Researcher: The target is a HotDog ACOT-type domain-containing protein from Euryarchaeota: MSIMDTSAGMAASKFAHREFVTISVDALKFRKPAYQGDLIRTTAKVVWTSPRTAGLHVTSCRMSRSKWEGEEICSGFFFMVAIDDSMKPISIPQFTPNTEEEKLFWNLAKTARDAMK

The starting binder is an antibody Fv, with each chain numbered sequentially: VH: QVQLVQSGAEVKETGESLNISCKVSGNSFEIAILSWVRQMPGNGLEWMGRIIVIFDSINYRPSFQGHVTISADKSTSTAYLQWRSLKASDTAMYYCARPPFGGSVSGRGGGYLAIWGQGTMVTVSS VL: EIVMTQSPLTLPVTPGAPASISCRSSQSLLNILINNLLDWYLQKPGQSPQLLIYLASNRFSGVPDRFSGSGSGTDFTLKISRVEAEDVGVYYCMQSIKHTDFGQGTRLEIK

Structure prediction before any mutation:
Amino acid sequence: MSIMDTSAGMAASKFAHREFVTISVDALKFRKPAYQGDLIRTTAKVVWTSPRTAGLHVTSCRMSRSKWEGEEICSGFFFMVAIDDSMKPISIPQFTPNTEEEKLFWNLAKTARDAMK
Amino acid sequence: QVQLVQSGAEVKETGESLNISCKVSGNSFEIAILSWVRQMPGNGLEWMGRIIVIFDSINYRPSFQGHVTISADKSTSTAYLQWRSLKASDTAMYYCARPPFGGSVSGRGGGYLAIWGQGTMVTVSS
Amino acid sequence: EIVMTQSPLTLPVTPGAPASISCRSSQSLLNILINNLLDWYLQKPGQSPQLLIYLASNRFSGVPDRFSGSGSGTDFTLKISRVEAEDVGVYYCMQSIKHTDFGQGTRLEIK
Repeated sequence: MSIMDTSAGMAASKFAHREFVTISVDALKFRKPAYQGDLIRTTAKVVWTSPRTAGLHVTSCRMSRSKWEGEEICSGFFFMVAIDDSMKPISIPQFTPNTEEEKLFWNLAKTARDAMK
Repeated sequence: QVQLVQSGAEVKETGESLNISCKVSGNSFEIAILSWVRQMPGNGLEWMGRIIVIFDSINYRPSFQGHVTISADKSTSTAYLQWRSLKASDTAMYYCARPPFGGSVSGRGGGYLAIWGQGTMVTVSS
Repeated sequence: EIVMTQSPLTLPVTPGAPASISCRSSQSLLNILINNLLDWYLQKPGQSPQLLIYLASNRFSGVPDRFSGSGSGTDFTLKISRVEAEDVGVYYCMQSIKHTDFGQGTRLEIK
């Protein structure tokens, strides 16, 4: 199971205290080369919601061992659905974007979701 | 275990409509991602499109856009492939297929197809 | 559309011998998850296709360990270490990064 998928699931679960399954993944930014032995840090953040779905922005960065600085190598959106023990979709708390950055990412996620059609 | 059970073989004439089905057993239909795959006689496999049921998101291979309709009915746990007007070149075996539970799609794709229906043979005569 | 090219198109193999099938894509199949979205399927005579290998190198549940997948980006290989009679059929590679495209198939035959 990939580190990005695991990070997205953990972030969604912290947001909503539910079990989530990933339905779709879309890249937002072109992936840069990553080499064997690179230290990779992955972060995930809920940026969009619908009644049963969370959209998460996930970023992976190459970390310099000597500088503790990251270079973003890829980012994208994960769309995940909350489910119960019977695998039925269930409602989640809704995210309300307030800052301009939050509104930007909400709209980016919505655009990515709508482009799947 | 999840199974995909397709409707029976069809013998049709050009210009007729057709609706074939793929019933998903178990309780995971709403989170299912379902693809349709065509195999013309003597030929290879050809992906036609897929539906993400929970998102009501339908994407077609461009060559099939406008010729077929993919849909789903949550109340019966059934996906459909429909033609308004059949052509002789629609003679083929049609499979429904999907990723396993926890599988996902990238972009407009169908994901890796772990679960397959038994196929529906469609014969269209002129 | 991503063109998926398999070789050979027909592969006669002596029972017990190894077999190797190549698949080349017109575009890279790596996604954001650092996965190659390339899968391998077998269609035995008269049967539905069955998944063998997903994400280039992972054997699907129940698939014998004589099957292995390798490759990255645009060049991929399916290997069978010792071909058995039950392995007869048509092998397809498939990409799923942009829509979904199958290769043209490789017919494996016992000679």

What does the site look like?

Modeller: Heavy CDR-H3 hydrogen-bonds, backbone to backbone, with a target strand at I23 and V25. Heavy F55 lies among target I23, T53, F79, R113 and M116, and heavy E30 forms a salt bridge with target R52. Light L33 meets target M4, V25 and F78. All structures here, and all verdicts on whether binding rises, falls or holds, are computed rather than measured.

Researcher: What happens with heavy F to W at position 55 and light N to D at position 31?

Modeller: The variant ranks about level, so the start remains the best design so far. Heavy W55 keeps the phenylalanine's contacts, adds target S24 and V81, and hydrogen-bonds to T53. Light position 31 has no steady contact either way. The extra contacts bring no net predicted gain in this pairing.

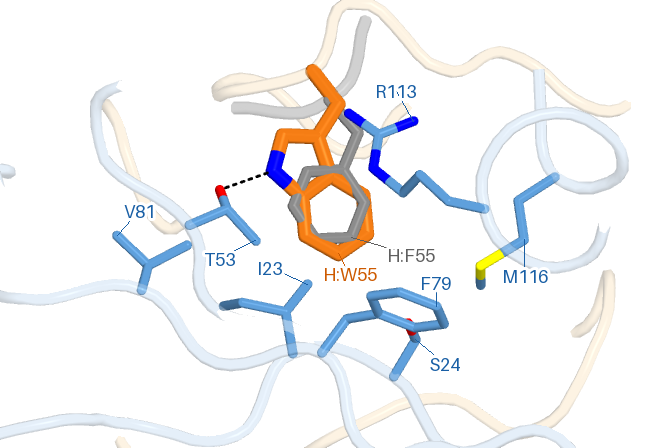
Heavy F to W at position 55 beside target I23, T53 and F79, with the old side chain gray, the new one orange and target residues blue. These views use one predicted model apiece and draw its polar contacts as dashes; some don't hold up in repeat predictions, and the text doesn't count them.

Researcher: And heavy S to Y at position 106 with light L to R at position 33?

Modeller: That comes out behind in the prediction. Heavy Y106 reaches target M1 and V25, where serine only grazed V25. Light R33 leaves the leucine's patch for target F30 and P33, and light I32 picks up L28, suggesting that the light loop has shifted.

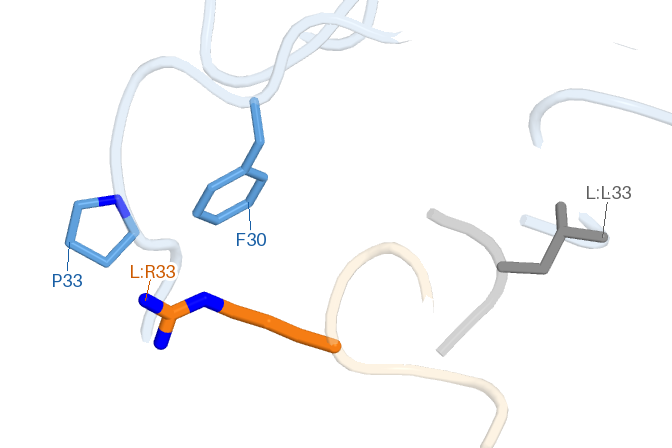
Light L to R at position 33 with target F30 and P33, the old binder overlaid on the new pose.

Researcher: What about heavy I to Y at position 31 and heavy F to L at position 101?

Modeller: The predicted loss is large, with no reliable placement of the antibody. Heavy I31 skirted a hydrophobic patch including target V21, I83 and M87, which heavy F101 rested against. Tyrosine may crowd that patch, or leucine may cover it less well.

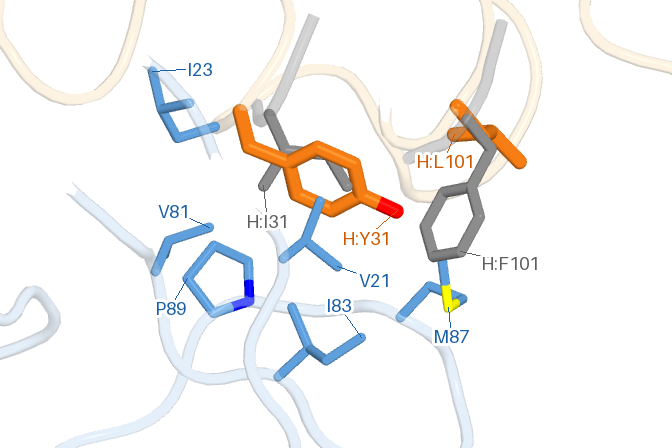
Heavy I to Y at position 31 and F to L at position 101, near target V21, I83 and M87.

Researcher: Suppose we combine heavy S to G at position 28, heavy F to W at position 55, light L to R at position 33 and light I to G at position 34.

Modeller: Together they are predicted to boost binding, and this becomes the best design so far. Heavy W55 again bonds to target T53 and adds S24 and V81, though M116 drops away. Light R33 now keeps V25 and F78 and forms a salt bridge with D5. Arginine plausibly suits this spot because its long stem covers hydrophobic surface while its tip reaches the acid.

Heavy G28 loosens the contact with M87, and light G34 brushes target R31. Heavy I31 gains I83, and light I32 gains V25. No single edit can take the credit.

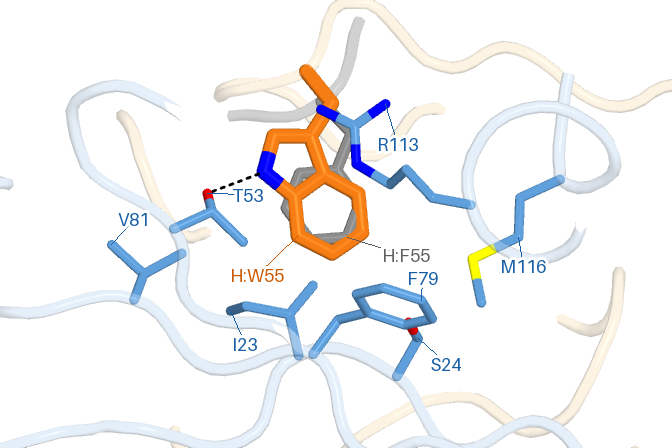
Heavy F to W at position 55 among target I23, S24, T53 and V81.

Researcher: From there, how do heavy W to F at position 55 and heavy S to I at position 104 fare?

Modeller: They rank lower. Phenylalanine lacks the ring NH to bond with target T53, and it loses S24 and V81. Heavy I104 keeps T22 but trades I23 for S24. Either edit could be responsible.

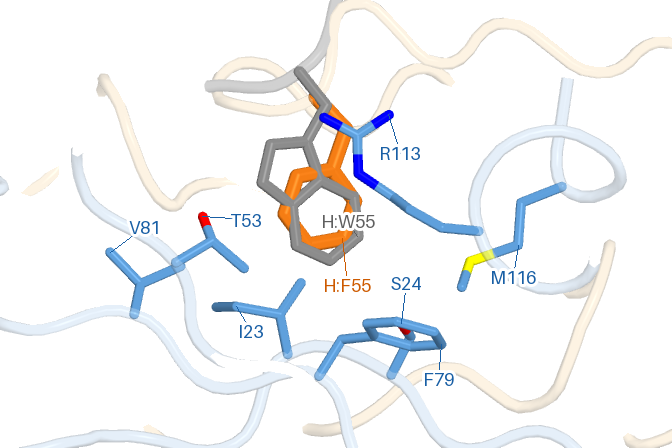
Heavy W to F at position 55 near target S24, T53 and V81.

Researcher: And heavy W to F at position 55 with light R to L at position 33?

Modeller: This double reversal is predicted to diminish binding. The hydrogen bond to target T53 and the salt bridge to D5 both disappear. Heavy S104 also loses T22 and I23, and heavy V105 its backbone bond to I23. The two glycines remain, so the tryptophan and arginine, taken as a pair, appear to contribute.

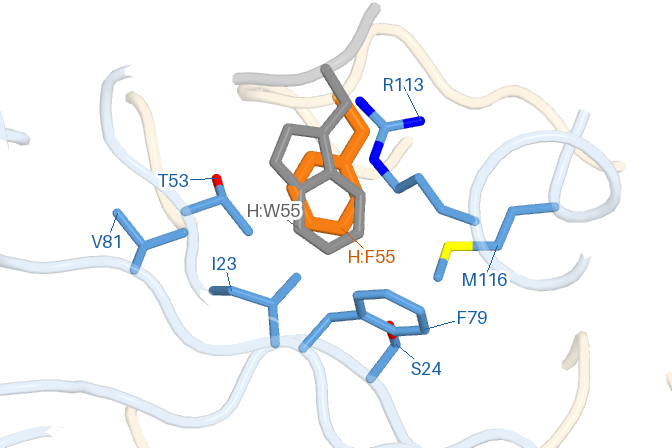
Heavy W to F at position 55 beside target I23, T53 and F79.

Researcher: What of heavy I to L at position 58 and light I to T at position 32?

Modeller: The variant falls far behind in the prediction. Heavy position 58 only skims target M116 and K117 with either residue. Light I32 lay against M4, V25 and G76, its backbone bonded to target R31, whereas threonine merely grazes F30. The smaller, polar side chain may fail to seat the loop.

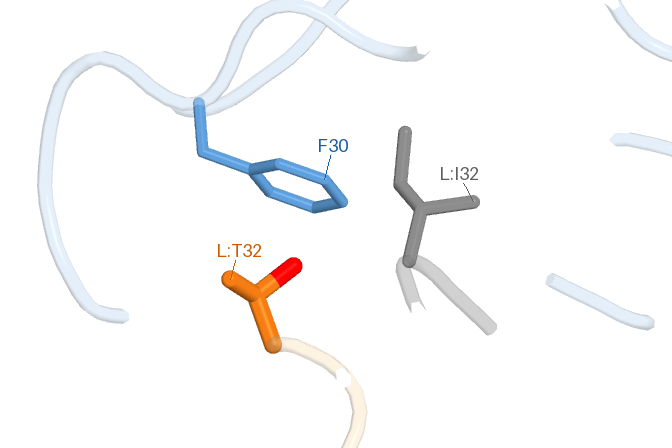
Light I to T at position 32 with target F30, the old binder overlaid on the new pose.

Researcher: How about heavy I to W at position 58 and heavy R to F at position 108?

Modeller: They are predicted to destabilize the complex severely. Heavy W58 stays marginal. Heavy F108 finds target V25, L28 and F78, where arginine only brushed A115. However, heavy S57 loses its bond to the M116 backbone, heavy W55 loses V81 and heavy S104 loses T22. The new contacts may come at the cost of the surrounding fit.

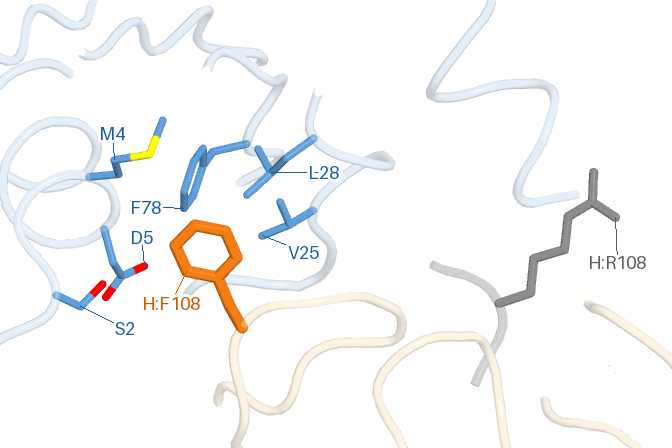
Heavy R to F at position 108 near target V25, L28 and F78, the old binder overlaid on the new pose.

Researcher: Take heavy S to D at position 104 and heavy V to Y at position 105.

Modeller: That gives a predicted loss. Aspartate gives up the serine's contacts with target T22 and I23. Tyrosine touches I23, but the valine's backbone bonds to I23 and V25 are gone. Side chains can affect whether backbones line up, and added charge or bulk may disturb this strand pairing.

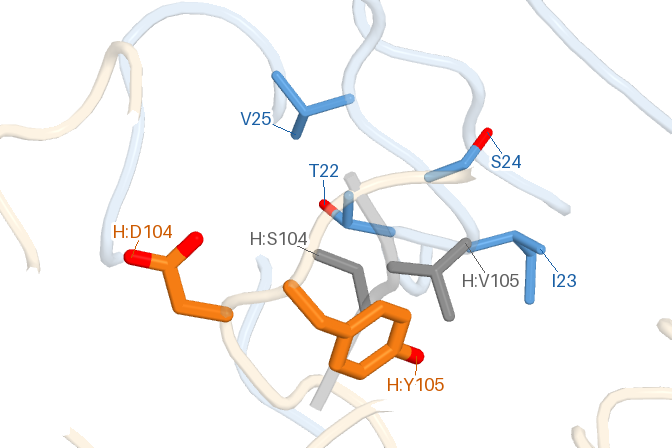
Heavy S to D at position 104 and V to Y at position 105, along target T22 to V25.

Researcher: What about heavy I to F at position 31 with light G to Y at position 34?

Modeller: The pair ranks far lower, and the docking becomes uncertain. Heavy I31 sat against target I83, and light G34 was close to target R31. A ring may be too large at either site.

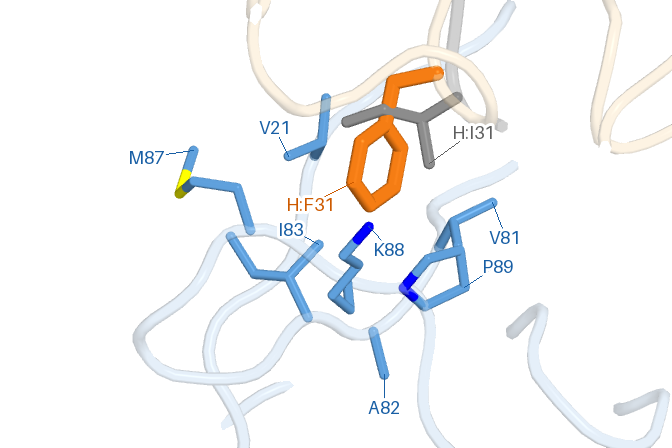
Heavy I to F at position 31 near target V81, I83, M87 and P89.

Researcher: And heavy G to F at position 28 with heavy G to Y at position 107?

Modeller: A large predicted loss follows, without a dependable model of the complex. Heavy G28 skimmed target S86 and M87, while heavy G107 made a backbone bond to V25. Glycine allows close approaches and unusual backbone angles, which aromatic residues may prevent.

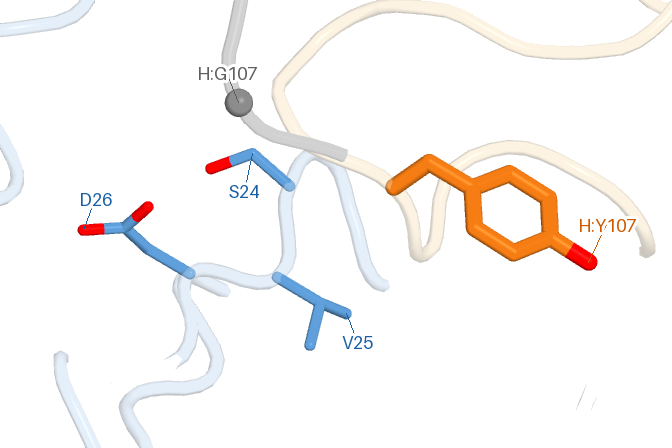
Heavy G to Y at position 107 beside target S24, V25 and D26, the variant overlaid on the earlier pose.

Researcher: What comes of heavy F to R at position 101 and light F to A at position 60?

Modeller: They come out ahead in the prediction and are carried forward. Heavy R101 rests against target M87 as phenylalanine did, and light position 60 has no steady contact before or after. Light R33 loses its close packing with D5. These contacts don't explain the gain.

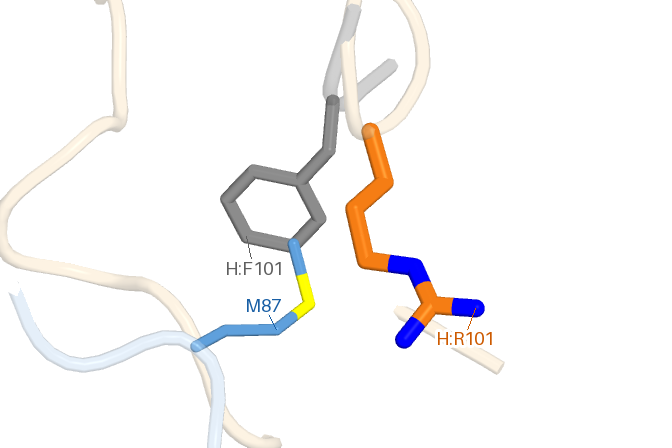
Heavy F to R at position 101 beside target M87.

Researcher: Consider these heavy edits: R to M at position 50, I to L at position 54, W to Q at position 55 and R to Y at position 108.

Modeller: The variant ranks much lower and cannot be placed with confidence. Heavy R50 only grazed target M116, but heavy I54 covered V81 and P89, heavy W55 filled the pocket around T53, and heavy R108 bonded to the A115 backbone. With so much changed, the cause is unresolved.

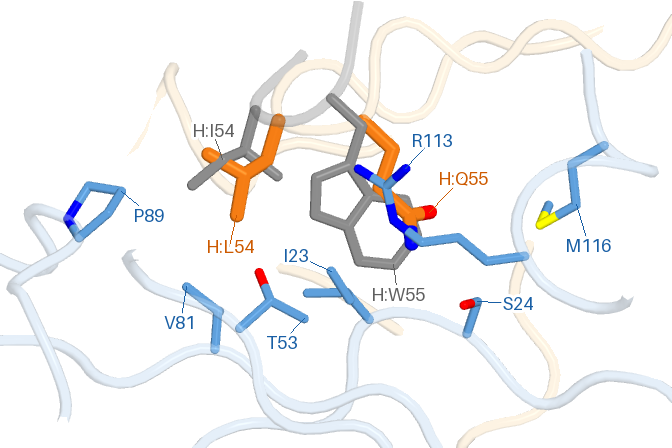
Heavy W to Q at position 55 and I to L at position 54, near target T53, V81 and P89.

Researcher: What about heavy S to Y at position 106 with light N to D at position 31?

Modeller: They are predicted to stabilize the complex, making this the best design so far. Heavy Y106 lies against target V25, which serine hardly reached. Light position 31 only brushes target R31 either way, though a negative charge may suit that neighbour. Light R33 gains M4, while light I32 loses G76. Both edits appeared earlier in variants that brought no predicted gain, so context seems to matter.

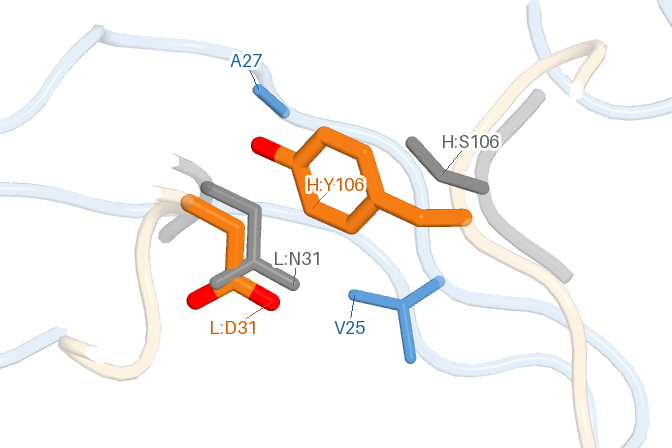
Heavy S to Y at position 106 and light N to D at position 31, with target V25 and A27.

Researcher: How does it go with heavy I to F at position 31, I to L at position 33, W to F at position 55 and Y to S at position 106?

Modeller: Predicted binding drops sharply, and no trustworthy arrangement emerges. Heavy I31 was nestled against target I83, M87 and P89, and heavy I33 skimmed I23. The edits also remove the groups that bonded to T53 and covered V25. Every variant with an aromatic at heavy position 31 loses a reliable pose, suggesting limited room, though each carries other edits.

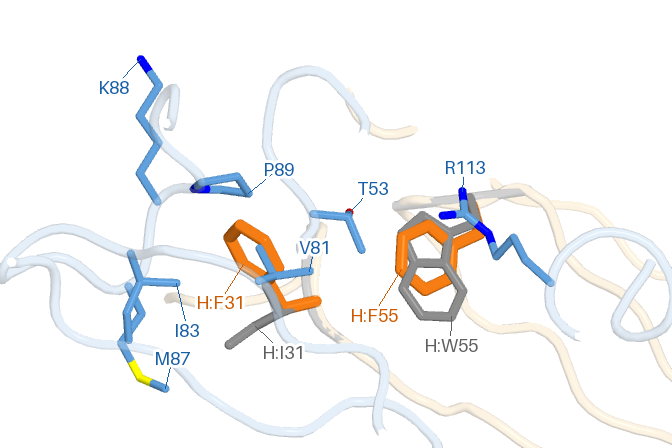
Heavy W to F at position 55 and I to F at position 31, near target T53, I83 and M87, the variant overlaid on the earlier pose.

Researcher: And heavy V to I at position 105, with light L to Q at position 30, R to W at position 33 and G to W at position 34?

Modeller: That set comes out far behind in the prediction. On the light chain, Q30 gains a hydrogen bond to target R31, W33 adds C74 and G76, and W34 meets R31 and A34. But the D5 salt bridge goes, and heavy I105 loses the valine's backbone bonds to I23 and V25. The added contacts apparently do not compensate.

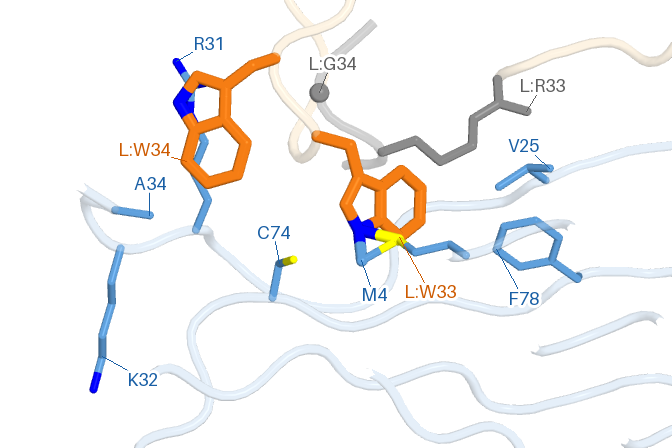
Light R to W at position 33 and G to W at position 34, near target M4, R31 and F78.

Researcher: What about heavy W to E at position 55 and light R to N at position 33?

Modeller: They rank lower. Heavy E55 forms a salt bridge with target R113 but abandons the tryptophan's broad contacts and its T53 bond. Light N33 hydrogen-bonds to S2 and keeps F78, but loses M4, V25 and the D5 bridge. The new polar bonds seem a poor trade for that hydrophobic coverage.

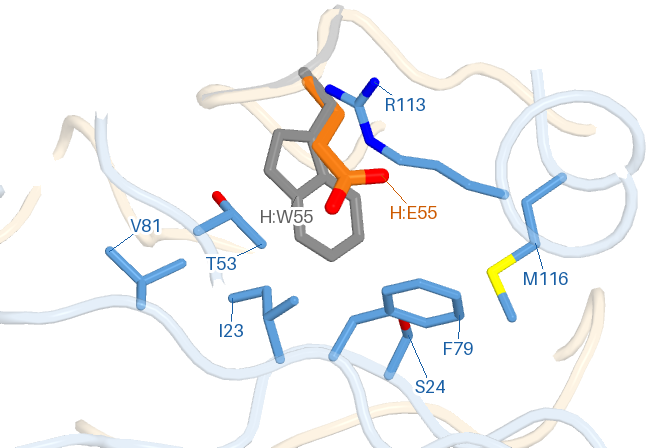
Heavy W to E at position 55 near target T53, F79 and R113.

Researcher: Which design is best overall?

Modeller: The one carrying heavy G28, W55, R101 and Y106 with light D31, R33, G34 and A60. It ranks far higher than the start, with a confidently predicted interface. Its sequence is: VH: QVQLVQSGAEVKETGESLNISCKVSGNGFEIAILSWVRQMPGNGLEWMGRIIVIWDSINYRPSFQGHVTISADKSTSTAYLQWRSLKASDTAMYYCARPPRGGSVYGRGGGYLAIWGQGTMVTVSS VL: EIVMTQSPLTLPVTPGAPASISCRSSQSLLDIRGNNLLDWYLQKPGQSPQLLIYLASNRASGVPDRFSGSGSGTDFTLKISRVEAEDVGVYYCMQSIKHTDFGQGTRLEIK

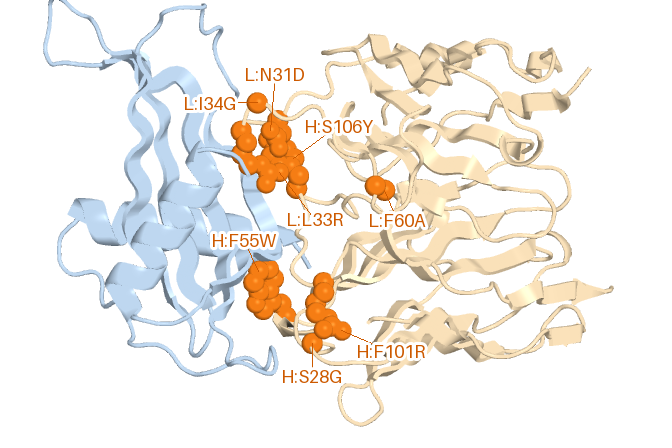
The whole final complex, target pale blue and binder pale orange, with side chains that differ from the start as orange spheres.

Researcher: So what does this target want from a binder?

Modeller: The predictions favor a CDR-H3 whose backbone pairs with target I23 and V25, using compact heavy S104, V105 and G107, with Y106 covering V25. They favor a large aromatic that can bond to T53 at heavy position 55, and a long positive side chain reaching D5 at light position 33. Isoleucines at heavy positions 31 and 54 and light position 32 cover hydrophobic patches, while heavy E30 pairs with R52, and heavy S57, N59 and R108 bond to the backbone at M116 or A115.

Since the edits come in groups, these preferences are inferences. The predictions disfavor aromatics at heavy positions 31 and 107 or light position 34, smaller polar replacements for heavy W55 or light I32, and new contacts that cost the strand pairing.